# Side-chain changes in a nanobody directed at Gsl2998

The target was the Gsl2998 protein from Cyanophyceae.

Target sequence: MATIHFEAEGTTAYVMDGTILRDAMLEKRIDLYKGMAKVLNCGGVGQCGTCIVDILSGIEHCSERTPVEDQKLRKKPATYRLACQTLVNGEVRVRSKP

Starting nanobody, numbered sequentially along the chain: QVQLVESGGGSAQPGGSLRLSCAVSGSIDSIAYAGWFRQAPGKQRELVARINRYYGTINYADSVKGRFTISRDNGWNTVYLQSNSLKPEDSAVYYCNVVIIDPRTEALESYWGQGTQVTVSS

Computed backbone of the complex, before any changes:
Amino acid sequence: MATIHFEAEGTTAYVMDGTILRDAMLEKRIDLYKGMAKVLNCGGVGQCGTCIVDILSGIEHCSERTPVEDQKLRKKPATYRLACQTLVNGEVRVRSKP
Amino acid sequence: QVQLVESGGGSAQPGGSLRLSCAVSGSIDSIAYAGWFRQAPGKQRELVARINRYYGTINYADSVKGRFTISRDNGWNTVYLQSNSLKPEDSAVYYCNVVIIDPRTEALESYWGQGTQVTVSS
């Protein structure tokens, strides 16, 4: 079981291991995008770069970055992930829109 | 599309061994991760072992570390779980899992086998 603590929203999602982080965030209705980006951006693919989260704790419970993430997040700290590219498999604490 | 068929489950005595196999067909070249999960009655599915195709990194659940080994053939047509020193607590349905990155959309797509039962007698 994966337990996902959303720091800014003060809520918790309980999901099965192997869940895609973006899907858990959408189920909890957490806003993934800044401003008008919602209208123009990807439907769960890593191409837009706007589903960025910061893994505050539990990064060892996340899948490693994909090559898509390595390219798009090359200038960001290693704790930054694309929610659509991240699998969760334990307890993690996440900050959306960092 | 990926299709997965598990085999090798069955009954074992405590301290025994089983080798689980997962036959993989379809979009094999797009595999990003392959792994094994398990679900015991009344519990949620949990990660047992995962291998990263890009970097070769292997993650094991703490409860199986040192006893279980994930591996695959060179072509990723078969993923294995060698399960040694089995305990009654290892009794569960074991599921093969493959995650691909769709080459067109770059989306993650997760595929699951039907499961194979492992029963370790007390």
């Amino acid at each position: 079981m994966a337990t996902i603590h959303f720091e800014a929203e003060g809520t918790t999602a309980y999901v099965m291991d192997g869940t895609i982080l973006r899907d858990a965030m959408l189920e909890k209705r957490i806003d993934l995008y800044k401003g008008m980006a919602k209208v123009l951006n990807c439907g769960g693919v890593g191409q837009c770069g706007t589903c960025i989260v910061d893994i505050l704790s539990g990064i060892e419970h996340c899948s490693e970055r994909t090559p898509v993430e390595d390219q798009k997040l090359r200038k960001k700290p290693a704790t930054y992930r694309l929610a659509c590219q991240t699998l969760v498999n334990g307890e993690v604490r996440v900050r959306s829109k960092p | 599309q990926v299709q997965l068929v598990e085999s090798g489950g069955g009954s074992a005595q405590p301290g025994g061994s089983l080798r689980l196999s997962c036959a993989v067909s379809g979009s094999i070249d797009s595999i990003a991760y392959a792994g094994w999960f398990r679900q015991a009655p009344g519990k949620q599915r949990e990660l047992v072992a995962r291998i990263n195709r890009y970097y070769g990194t292997i993650n094991y659940a703490d409860s199986v570390k040192g006893r279980f080994t994930i591996s695959r053939d060179n072509g990723w047509n078969t993923v294995y779980l060698q399960s040694n020193s089995l305990k009654p607590e290892d009794s569960a349905v074991y599921y093969c899992n493959v995650v691909i990155i769709d080459p067109r959309t770059e989306a993650l797509e997760s595929y699951w086998g039907q499961g194979t039962q492992v029963t370790v007698s007390s």

All structures and binding effects described here were computed, not measured.

## 1. Y55V/E106D

The model suggested that Y55V/E106D left affinity far lower than before. In the binder's CDR2, Y55 had hydrogen-bonded to target D70, while E106 in CDR3 had rested against target Q47 and V68 and formed a backbone hydrogen bond to Q85. Both replacements were shorter, and valine has no hydroxyl. No reliable complex emerged, and the effects of the changes could not be separated.

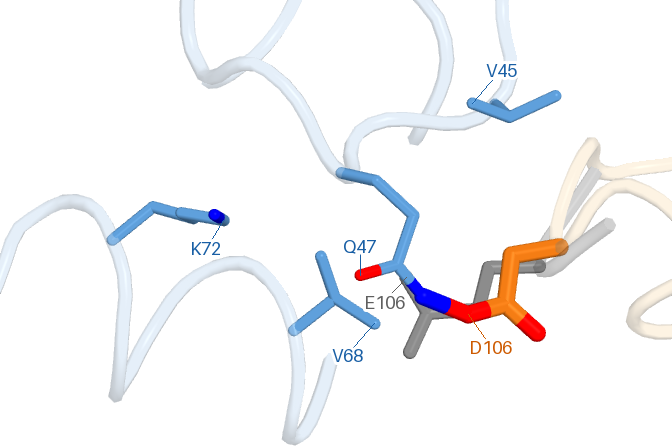
E106D near target V45, Q47, V68 and K72, with the old side chain gray, the new one orange and target residues blue. Only one of the repeated predictions is pictured each time, with dashes for its possible hydrogen bonds; the text counts only contacts that most of the models share.

## 2. N52L

With N52L, the binder was predicted to grip the target much worse. N52 in CDR2 had hydrogen-bonded to E64, in a target loop. The variant had no dependable pose, perhaps because a bulkier, nonpolar side chain fitted poorly beside that carboxylate.

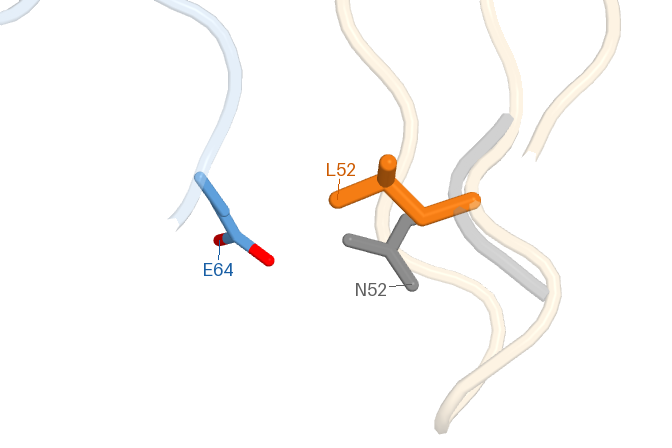
N52L laid onto the parent's pose, beside target E64.

## 3. Y55R

The modelled Y55R complex held together more tightly than that of the parent sequence. Arginine replaced the tyrosine's hydrogen bond to target D70 with a salt bridge, lay against target E64 and hydrogen-bonded to the backbone of R65. Binder Y54 also gained contact with target T66 and a hydrogen bond to D70, and binder L108 reached target I20. A long, positive side chain appeared to suit this acidic patch. Y55R was carried forward into the parent sequence.

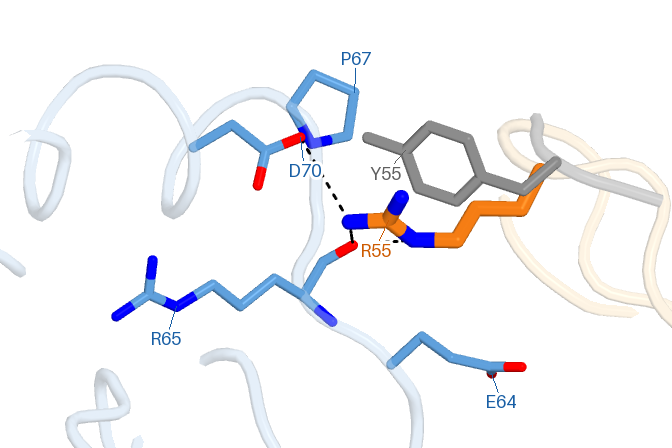
Y55R with target E64, R65, P67 and D70.

## 4. Y54V

The model suggested that Y54V lowered affinity. The ring of Y54 in CDR2 had covered target T66 and P67, where a loop meets a helix, and the residue had hydrogen-bonded to D70. Valine was probably too small to cover this surface, although the uncertain pose left its contacts unknown.

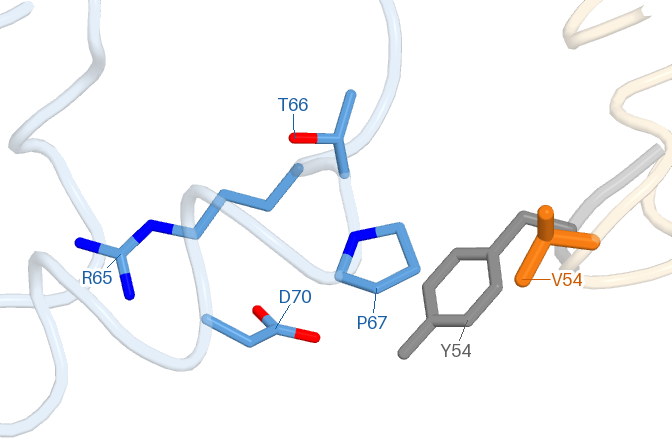
Y54V with target R65, T66, P67 and D70.

## 5. R55D

With R55D, the computed grip on the target was far weaker. The change removed the arginine that had paired with target D70 and contacted E64 and the R65 backbone. No convincing pose was found. A short, negative side chain would be expected to repel the acidic residues that arginine had complemented.

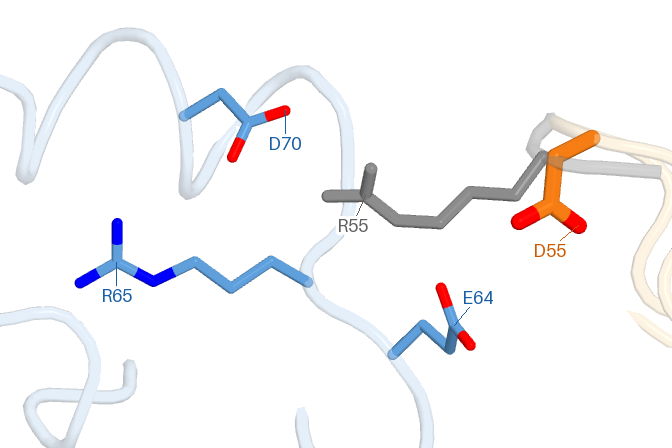
R55D with target E64, R65 and D70.

## 6. R50S/L108F

The R50S/L108F variant was predicted to bind much less tightly than the parent sequence. R50 in CDR2 had only grazed target S63, L87 and N89, whereas L108 in CDR3 had nestled against target I20, Q85 and L87. Phenylalanine may have crowded that site, or serine may have left a gap. Without a reliable pose or separate changes, the cause remained open.

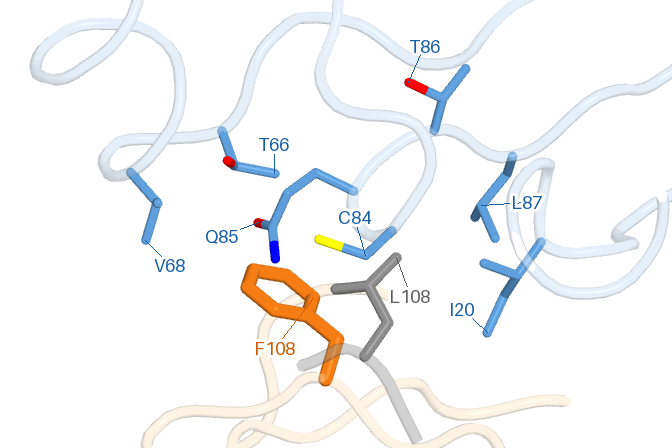
L108F laid onto the parent's pose, among target I20, T66, V68, C84, Q85, T86 and L87.

## 7. Y54W

The model suggested that Y54W left affinity about where it was. Tryptophan still lay against target T66 and P67 but lost the hydrogen bond to D70. Taken with Y54V, this implied that a broad aromatic surface mattered more here than that bond. The parent sequence kept Y54.

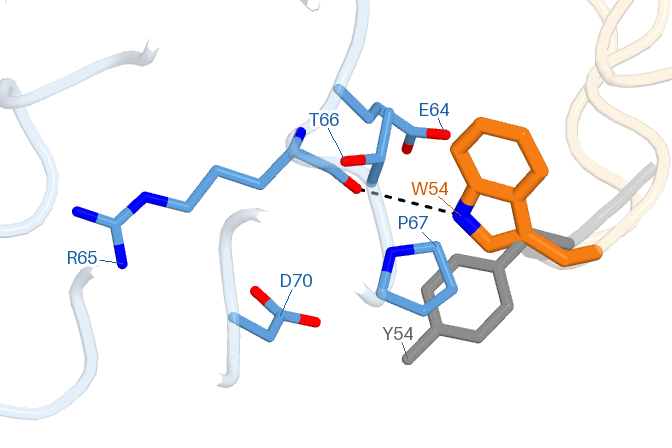
Y54W with target E64, R65, T66, P67 and D70.

## 8. N52L with R55 present

With N52L, now made in the parent sequence carrying R55, the binder was again predicted to grip far worse. Leucine replaced the asparagine that hydrogen-bonded to target E64, and no trustworthy pose resulted. The nearby arginine evidently did not make leucine acceptable.

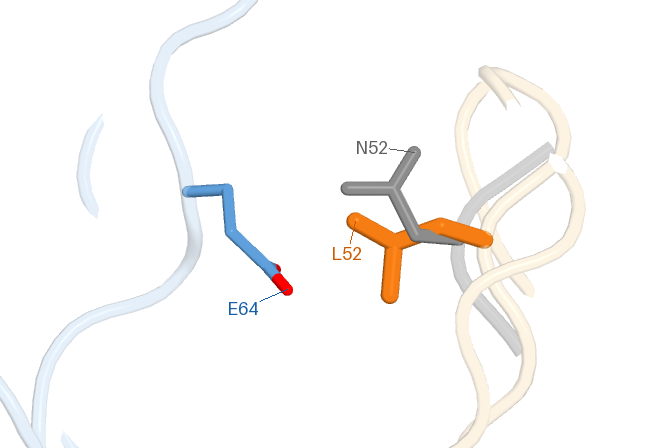
N52L laid onto the pose of the R55 parent, beside target E64.

## 9. N52D

The modelled N52D complex was less tight than that of the parent sequence. Aspartate is nearly the same shape as asparagine, but it put a negative charge close to target E64 where there had been a hydrogen bond. Binder Y54 also lost contact with target T66. Repulsion between the carboxylates was the likely cause.

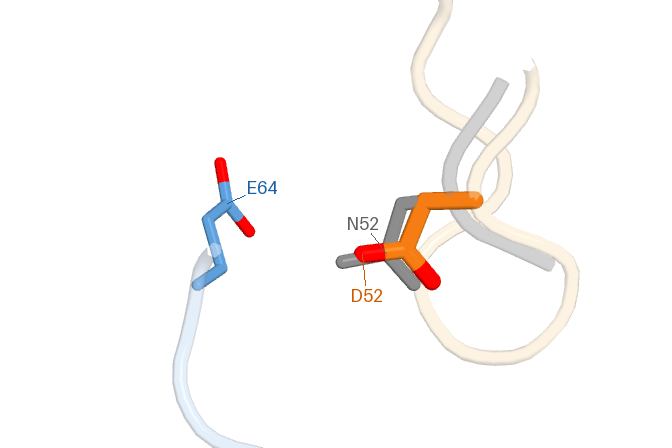
N52D beside target E64.

## 10. Y33E/V99D

The model suggested that Y33E/V99D reduced affinity greatly. Y33 in CDR1 had leaned on target S63 and L87 and hydrogen-bonded to the E64 backbone, while V99 in CDR3 had just brushed L87. The variant could not be placed reliably. New carboxylates near a hydrophobic leucine and an acidic loop were plausibly costly, but neither change was isolated.

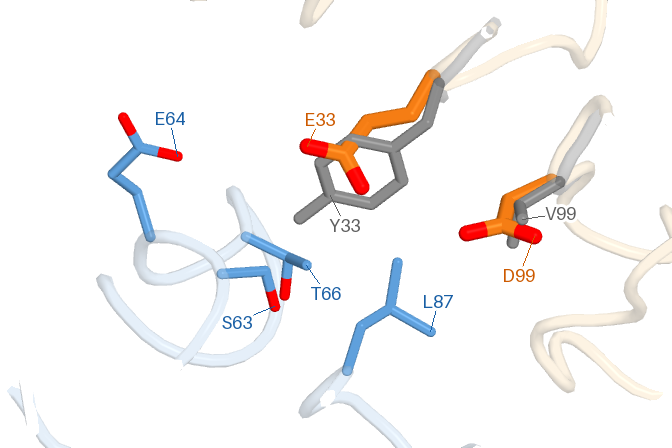
Y33E/V99D laid onto the parent's pose, with target S63, E64, T66 and L87.

## 11. Y33H/N52S

With Y33H/N52S, the binder was predicted to grip the target far better. H33 gave up the tyrosine's contacts with target S63 and L87 and its hydrogen bond to the E64 backbone, resting against E64 instead. S52 also touched E64, without the asparagine's hydrogen bond.

Elsewhere, binder Y54 gained a backbone hydrogen bond to target E64 and contact with D70, and framework L47 settled against target D17. Binder R45 lost contact with target M16, and R55 lost its bond to the R65 backbone. The smaller side chains may have let CDR2 close more snugly around E64, though neither could be credited alone. Both changes joined Y55R in the parent sequence.

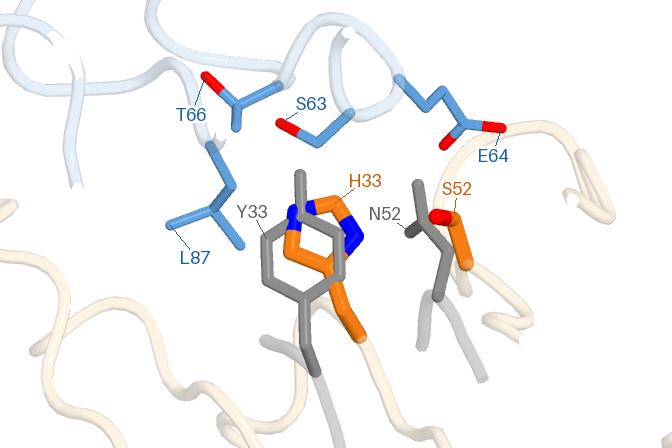
Y33H/N52S with target S63, E64, T66 and L87.

## 12. R55L/L108R

The R55L/L108R variant was computed to bind far less tightly than the parent sequence. Leucine could not reproduce the salt bridge from binder R55 to target D70. Arginine brought a charge to the largely nonpolar site that binder L108 had occupied against target I20, Q85 and L87. Either mismatch could have accounted for the lack of a credible pose.

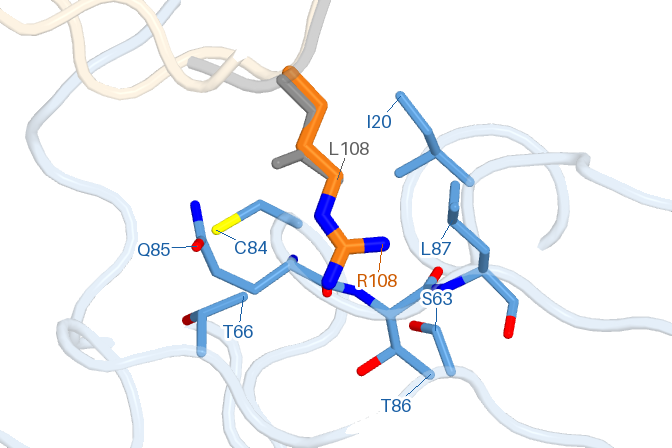
L108R laid onto the parent's pose, among target I20, S63, T66, C84, Q85, T86 and L87.

## 13. G56K/V99F

The model suggested that G56K/V99F left affinity much lower than before. G56 in CDR2 had made a backbone hydrogen bond to target E64, and binder V99 now sat against target L87. Glycine permits backbone angles that lysine disfavors, and phenylalanine needs more room than valine. Loop strain or crowding was therefore possible, but the pose was too uncertain to tell.

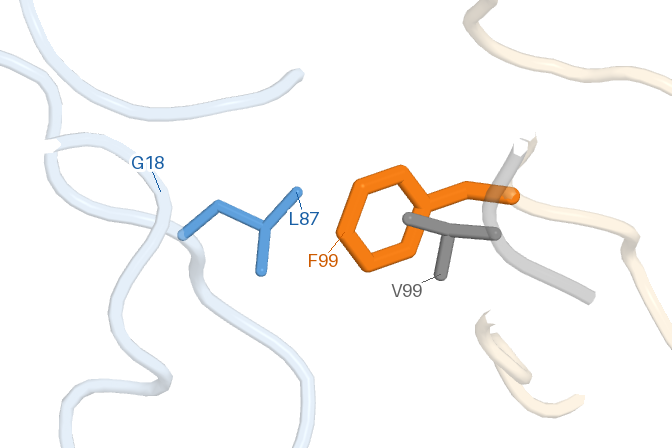
V99F with target G18 and L87.

## 14. V99T/E106L

With V99T/E106L, the predicted grip was weaker. T99 kept the contact with target L87. In the current parent sequence, E106 had touched target V68 and formed a salt bridge with K72. Leucine lost these and lay against target Q47, while keeping the backbone hydrogen bond to Q85. Binder H33 gained contact with target S63, but G56 lost its backbone bond to E64. The missing salt bridge was a plausible cause, although the more polar T99 may have contributed.

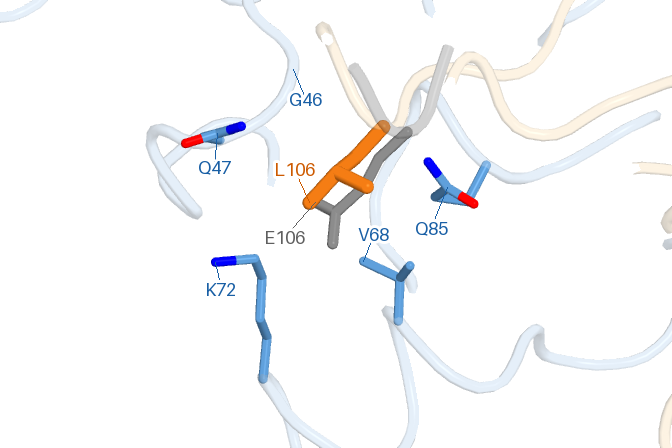
E106L with target G46, Q47, V68, K72 and Q85.

## 15. T105N

The modelled T105N complex was about as tight as that of the parent sequence. T105 in CDR3 had only skimmed target Q47, and asparagine made similarly faint contact with V45, G46 and Q47. Exchanging small polar residues at the rim appeared to matter little, and T105 was retained.

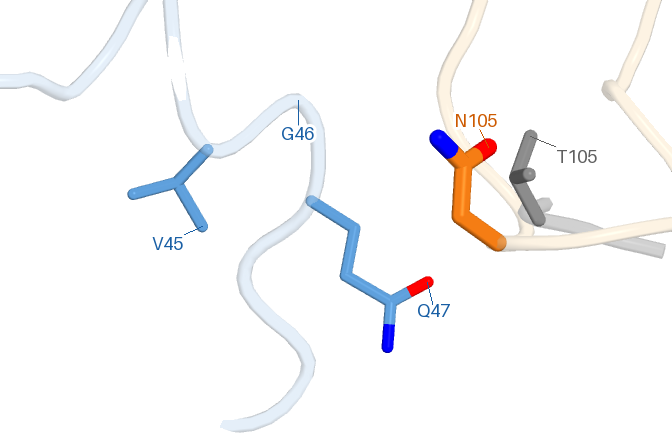
T105N with target V45, G46 and Q47.

## 16. R50N/E106Y

The model suggested that R50N/E106Y lowered affinity. Binder R50 had lain against target S63 and L87 and hydrogen-bonded to N89, whereas the shorter asparagine made no lasting contact. Y106 touched target Q47 and V68 and kept the backbone bond to Q85, but lacked the salt bridge with K72. Binder R45 regained target M16, while G56 lost its backbone bond to E64. The loss of either charged side chain could have explained the decline.

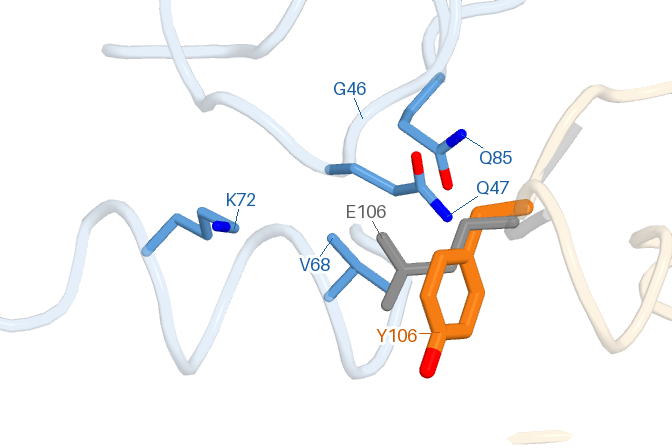
E106Y with target G46, Q47, V68, K72 and Q85.

## 17. H33E/R50L

With H33E/R50L, the binder was expected to grip far worse. Glutamate put a negative charge where binder H33 had touched target E64, and leucine could not supply the side-chain hydrogen bond from R50 to target N89. No well-defined pose remained, and the changes could not be judged separately.

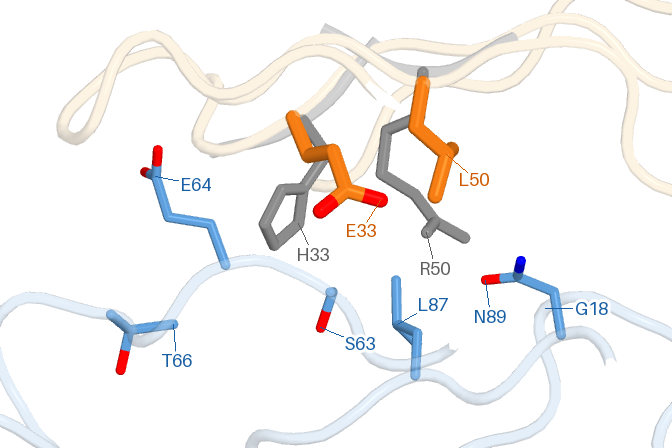
H33E/R50L laid onto the parent's pose, with target G18, S63, E64, T66, L87 and N89.

## What the target favors

The best design was variant 11, carrying Y33H/N52S/Y55R. Its interface was modelled with confidence, and its predicted binding was far stronger than that of the starting nanobody.

Final sequence: QVQLVESGGGSAQPGGSLRLSCAVSGSIDSIAHAGWFRQAPGKQRELVARISRYRGTINYADSVKGRFTISRDNGWNTVYLQSNSLKPEDSAVYYCNVVIIDPRTEALESYWGQGTQVTVSS

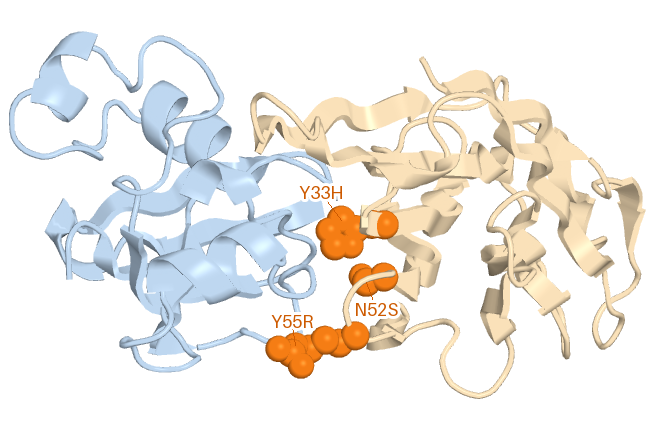
The final complex, with the target pale blue, the binder pale orange and the side chains that differ from the start as orange spheres.

The predictions favored a close fit around target E64 through D70. Binder H33 and S52, compact and polar, did well together beside E64, which also received backbone hydrogen bonds from binder residues 54 to 57, including G56. Single changes gave the clearest guidance: arginine at 55 to pair with target D70, and a large aromatic residue at 54 to cover T66 and P67.

Paired changes gave weaker support for keeping binder R50 near target N89, E106 opposite K72, and the aliphatic V99 and L108 against L87. Framework F37 and L47, around target D17, and I101, against target T66, also contributed contacts but were never varied. Position 105 accepted threonine or asparagine.

The predictions disfavored aspartate at 52 or 55, leucine at 52 and valine at 54. Less certainly, they argued against glutamate at 33, lysine at 56, and added bulk or charge at 99 and 108.